Researcher: The target is a TonB C-terminal domain-containing protein from Gammaproteobacteria. Its site comprises a long helix and a neighbouring strand, faced by the four-stranded sheet of a 66-residue minibinder.

Target sequence: MAQVKQSRKKRDRYMATLLARIESKKHYPAAARRGNVQGRIGVSFTMACNGAISNLRVNKGHALLSRAAKSAVIAAKPLPKPPKGVKCPKKIRFTMSFRLNE

Starting binder: MNLEEERFEFRIEIGGRRFRVIIIRRRRRDDDDDDDDDEEYYVFFYYRDDNGNYFKRDMHVTVFPA

Structure prediction before any mutation:
Amino acid sequence: MAQVKQSRKKRDRYMATLLARIESKKHYPAAARRGNVQGRIGVSFTMACNGAISNLRVNKGHALLSRAAKSAVIAAKPLPKPPKGVKCPKKIRFTMSFRLNE
Amino acid sequence: MNLEEERFEFRIEIGGRRFRVIIIRRRRRDDDDDDDDDEEYYVFFYYRDDNGNYFKRDMHVTVFPA
């Protein structure tokens, strides 16, 4: 059905928007850049039905990158409200990449 | 095992910055009571900063019931 297909695409656009918002708040720390510190940081949080974030956790990695990853998620609040059909609350786990030459 | 992959491309503007975002969603589809709750995304971001530098970034994302 066209409505079901459009609903699924709307949910995928929401995920893309949410993740792009977090990425847009990511800032490479100057000290990490000077030290050529690169890596990937694991991030997880719970999203409520209203877009609120709780239980934000970052895994152990280089302290500068972990701090930057956590700051990016905090700066992305409040998240846009999820559209109808998104199951909630929902746990989101991802990796955030810190690379200097891409 | 029934794996399903879908690829979408979105153009998204946030804070004056234009992102090209490619999402590849993978999910397991079966007819048991596990609900296929876990979804997996490979996400690719393409954007330019204010100096015109081009960036490619990726995320591996898992989403499941809380």

Modeller: All structures and binding effects here are computed, with none tested experimentally. Each mutant is made from the incumbent, the best design so far, and its mutations carry forward only if it takes over that role.

Researcher: Is M59N+H60W+V61L beneficial, detrimental or neutral?

Modeller: Strongly detrimental, by prediction. Binder M59 and V61, on the fourth strand, rest against target L19 and F94, while binder H60 only grazes the target. The mutant cannot be placed reliably. Polar asparagine may suit that hydrophobic patch poorly, but no single mutation can be blamed.

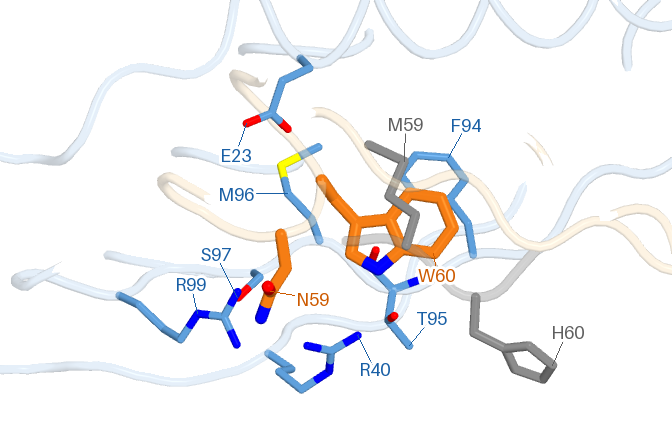
H60W and M59N overlaid on the incumbent's pose near target F94 and T95, with old side chains gray, new ones orange and target residues blue. Each close-up shows one of several predicted models, with close polar atoms joined by dashes; some don't hold up in repeat predictions, and the text doesn't count them.

Researcher: In which direction does F45L+M59S+V63Y push binding?

Modeller: Sharply downward, in the model. In the incumbent, F45 covers target L19 and A20, M59 meets target L19 and F94, and V63 meets target K90 and I92. No dependable pose emerges for the mutant. Shrinking two side chains around target L19 is a plausible cause, though the tyrosine may contribute.

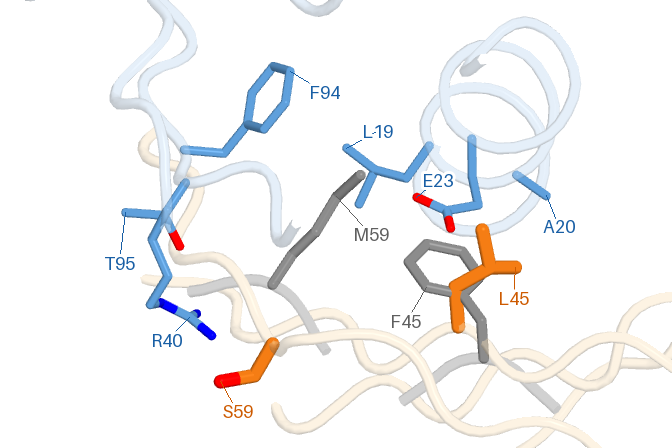
M59S and F45L overlaid on the incumbent's pose, with target L19, A20 and F94.

Researcher: Does F8R+R57H+D58G outperform the incumbent?

Modeller: No, predicted performance is on par. Binder R8 keeps the phenylalanine's contact with target D12 and adds a salt bridge to it. Binder H57 hydrogen-bonds to target E23 and removes a positive charge near target K26, but loses a hydrogen bond to target E102. The glycine gives up a salt bridge to target R40. These changes may cancel.

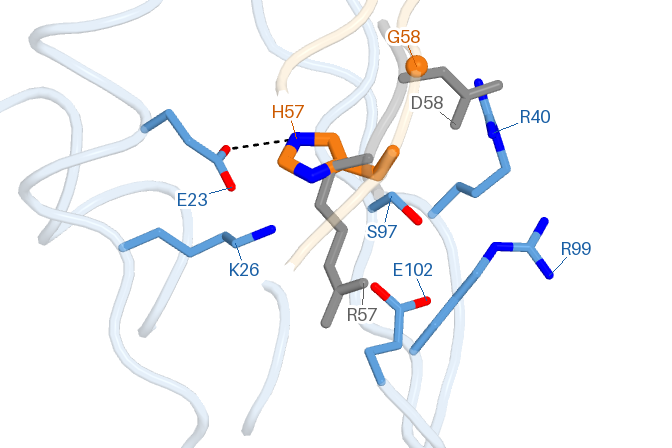
R57H and D58G with target E23, K26, R40 and E102.

Researcher: Would F45L+H60F+V61A be a gain or a loss?

Modeller: A large predicted loss, with no trustworthy pose. Binder F45 and V61 both touch target L19 in the incumbent, and both become smaller. Thinner hydrophobic cover could explain it, although H60F cannot be excluded.

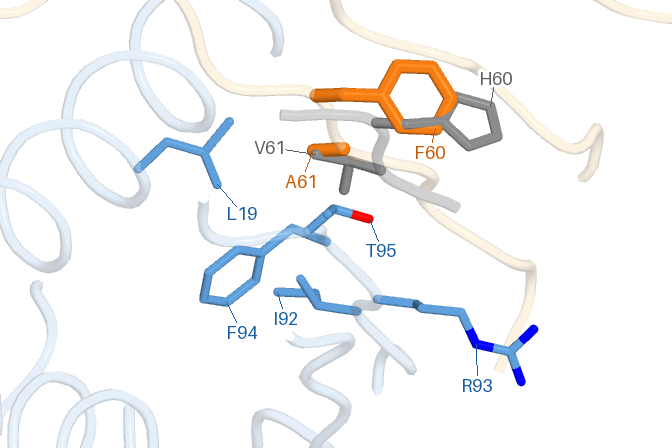
V61A and H60F with target L19, R93 and F94.

Researcher: Does R25P+E39Q+T62E weaken the binder's hold?

Modeller: No, the modelled hold is about the same. Proline loses the salt bridge from binder R25 to target D12. Meanwhile binder Q39 gains contact with target R11, and binder E62 forms a salt bridge with target R93, perhaps compensating.

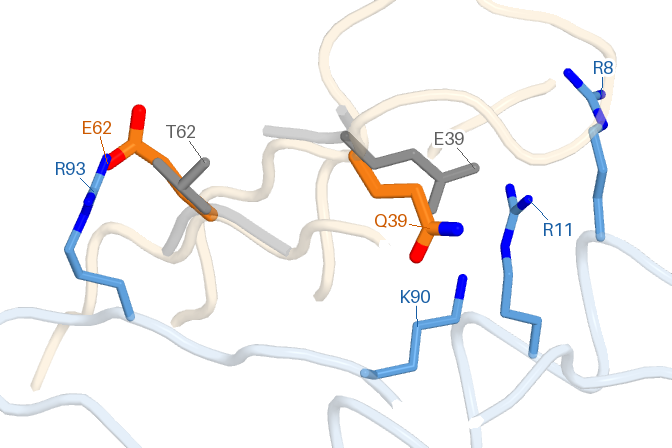
T62E and E39Q with target R11 and R93.

Researcher: Which label fits I14M: beneficial, detrimental or neutral?

Modeller: Detrimental, the prediction says. Binder I14, on the first strand, sits against A20 and R21 of the target helix. Methionine touches target R21 and S24 instead, which suggests that the flexible chain settles differently.

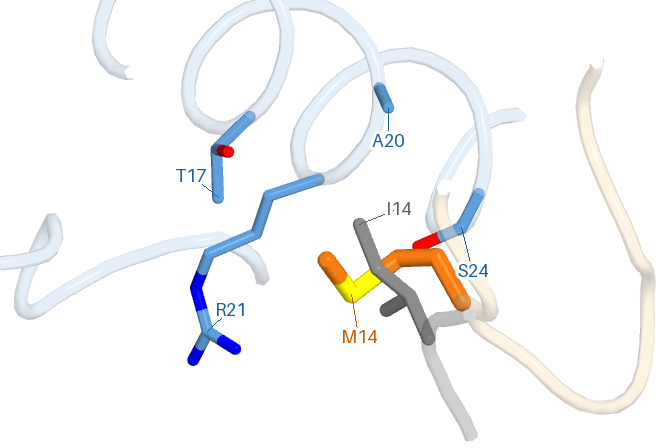
I14M with target A20, R21 and S24.

Researcher: Which way does I14F move binding?

Modeller: Downward, as computed. The ring keeps target A20 and R21 and adds S24, but binder Y47 loses its hydrogen bond to target E23. Isoleucine's compact, beta-branched shape may matter more here than reach.

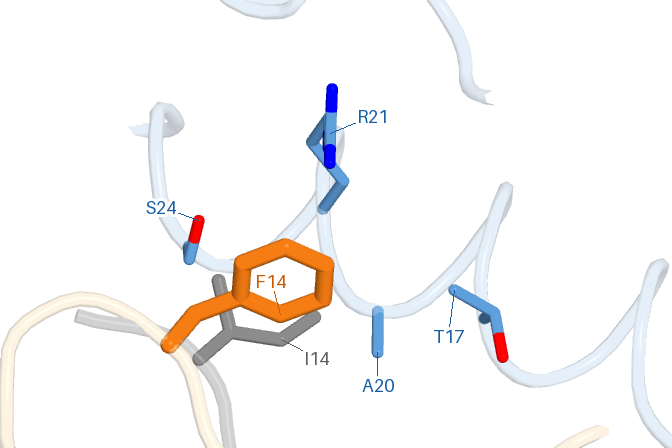
I14F with target A20, R21 and S24.

Researcher: Does K56R bind better than the incumbent?

Modeller: Yes, it is predicted to, and it becomes the incumbent. On the fourth strand, the lysine only brushes target E102, and arginine brushes target R99 and E102. Such faint contacts do not explain the improvement.

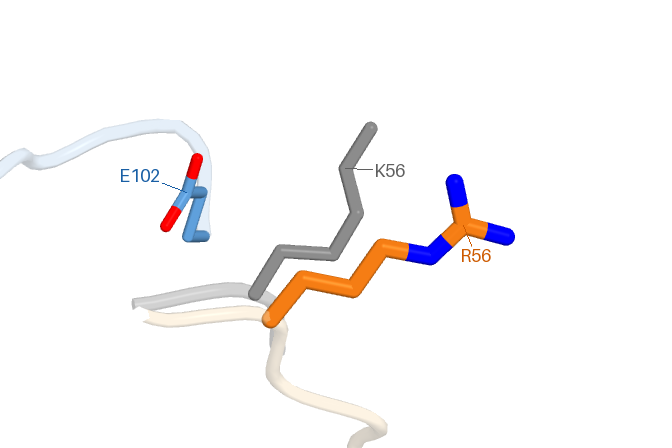
K56R with target E102.

Researcher: Is F19Q a gain or a loss?

Modeller: A large loss in predicted binding. Binder F19, on the second strand, lies over target A20 and S24, whereas glutamine scarcely reaches A20. Binder Y41 and V43 also lose contact with target M15 and L19, respectively. The helix's small residues probably need a broad hydrophobic partner.

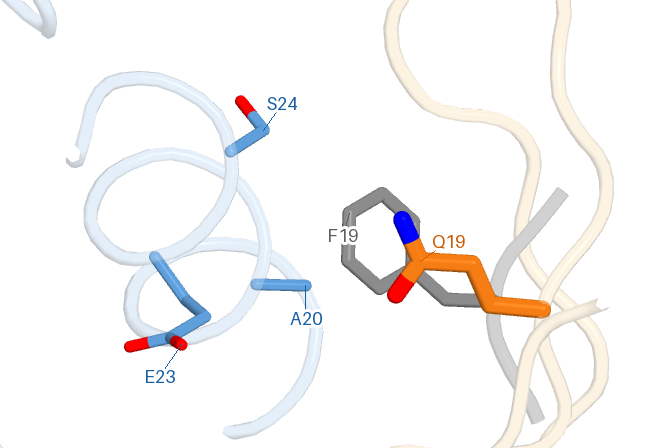
F19Q with target A20, E23 and S24.

Researcher: Does F10Y+D35E+R56K loosen the hold?

Modeller: Yes, the expected hold is much weaker. Tyrosine at binder position 10 adds a hydrogen bond to the backbone of target R13 but loses target K9. Binder loop residue 35 nearly leaves target K87, and R56K undoes the earlier gain. Their shares of the loss are unresolved.

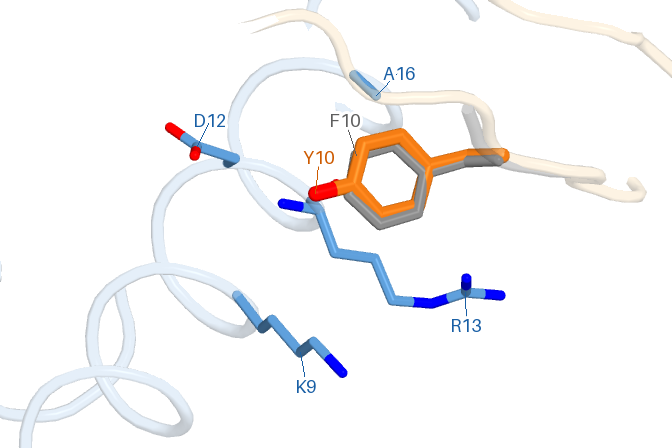
F10Y with target K9, D12, R13 and A16.

Researcher: Is T62E alone beneficial, detrimental or neutral?

Modeller: Neutral, by prediction. Glutamate keeps threonine's backbone hydrogen bond with target R93 and adds a salt bridge. That pairing may only just repay the cost of displacing water from both charges.

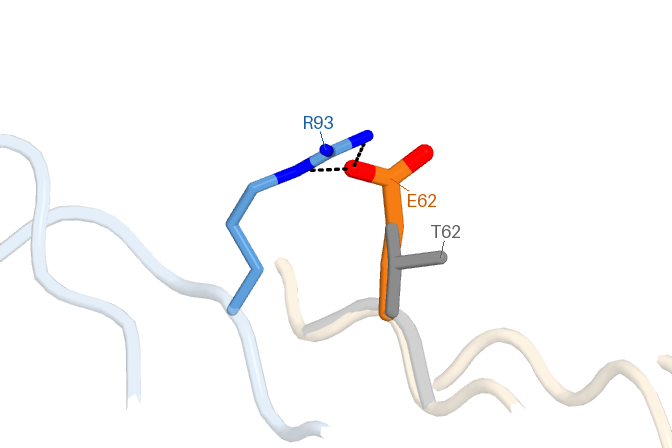
T62E with target R93.

Researcher: Where does I14L push binding?

Modeller: Far downward, in the model. Leucine touches target A20 and R21 just as isoleucine does, so local contacts do not explain it. Elsewhere, binder F8 loses target K5 and binder Y41 loses target M15. Methionine, phenylalanine and leucine all lack beta branching, which favors strands and may be what this position needs.

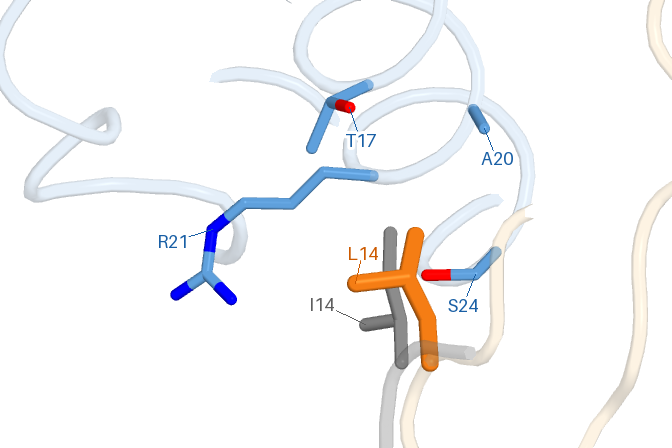
I14L with target A20 and R21.

Researcher: Does D35W outperform the incumbent?

Modeller: No, it is predicted to underperform. The binder's loop aspartate touches target K87, while tryptophan spreads over target R11, Y14, M15, V86 and K90. Added contact does not account for a loss, but removing a negative charge beside this basic surface might.

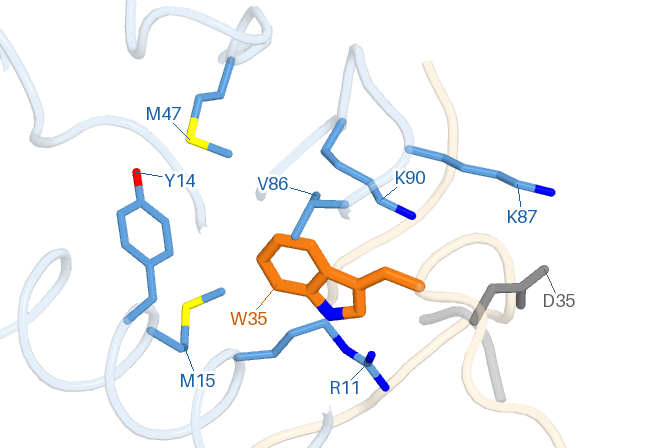
D35W with target R11, Y14, M15, V86, K87 and K90.

Researcher: Would V21F+T62E+A66V be a gain or a loss?

Modeller: A predicted gain, and all three mutations join K56R in the incumbent. On the second strand, binder V21 reaches only target A16, whereas phenylalanine also covers target L19 and A20. Binder E62 again pairs with target R93. The binder's terminal valine retains contact with target P89 and K90 and adds K91, though the backbone hydrogen bond to P89 goes. Since T62E alone is neutral, fuller packing is a likely explanation, but neither of the other mutations is isolated.

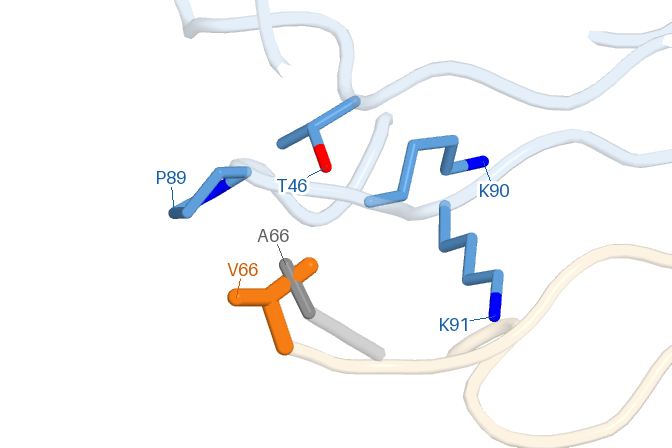
A66V with target P89, K90 and K91.

Researcher: Does R57Y reduce the hold?

Modeller: No, the computed hold is essentially unchanged. Binder R57 now has a salt bridge to target E102 but lies near positively charged target K26. Tyrosine leans on target S97 and R99 instead, apparently an even trade.

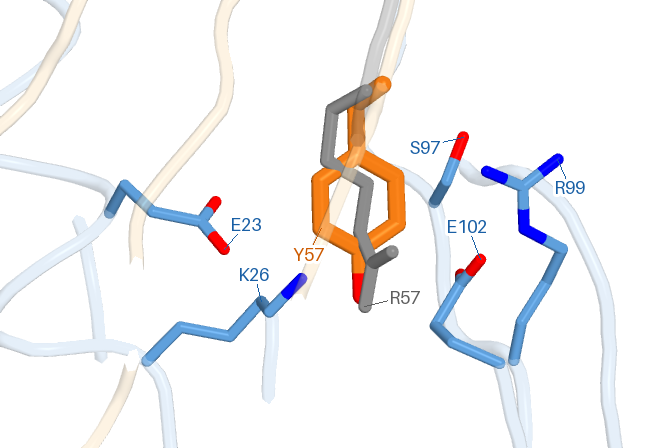
R57Y with target K26, S97, R99 and E102.

Researcher: How would you label D58V?

Modeller: Strongly detrimental to predicted binding. Binder D58 only skims target R40, and valine makes no lasting contact. Farther away, binder E6 and F8 lose packing against the start of the target helix. The local contacts leave this unexplained, and because D58G appears in a neutral mutant, losing the charge may not be the cause.

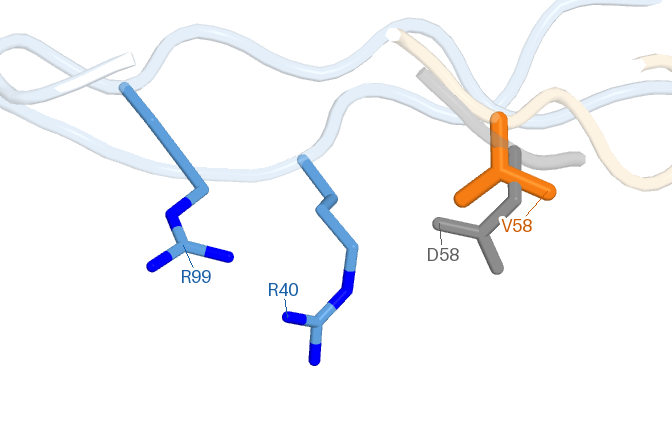
D58V with target R40 and R99.

Researcher: Which design is best overall?

Modeller: The one carrying V21F+K56R+T62E+A66V. It is predicted to bind better than the start, with a confidently modelled interface.

Final binder: MNLEEERFEFRIEIGGRRFRFIIIRRRRRDDDDDDDDDEEYYVFFYYRDDNGNYFRRDMHVEVFPV

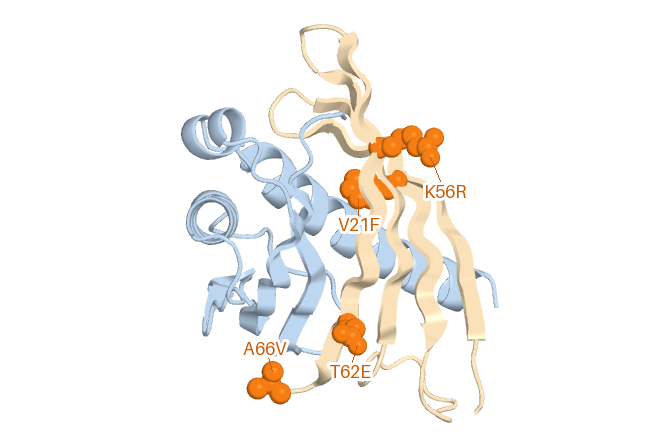
The final complex, with the target pale blue, the binder pale orange and the side chains that differ from the start as orange spheres.

Researcher: What does this target want from a binder?

Modeller: The predictions favor a hydrophobic sheet face over target A16, L19, A20 and F94. On the binder, that means isoleucine at 14, beside target R21, and phenylalanine at 19. Evidence from combined mutations also supports phenylalanine at 21 and 45, methionine at 59, and valine at 61 and 66. Binder positions 62 and 64 pair through their backbones with target R93 and K91, and 62 accepts threonine or glutamate. Arginine is favored at binder 56, for unclear reasons, while 57 tolerates change.

The predictions disfavor making the binder's hydrophobic face smaller or more polar, replacing its I14 even with leucine, and placing tryptophan at 35 or valine at 58. An extra contact or salt bridge does not by itself promise stronger predicted binding.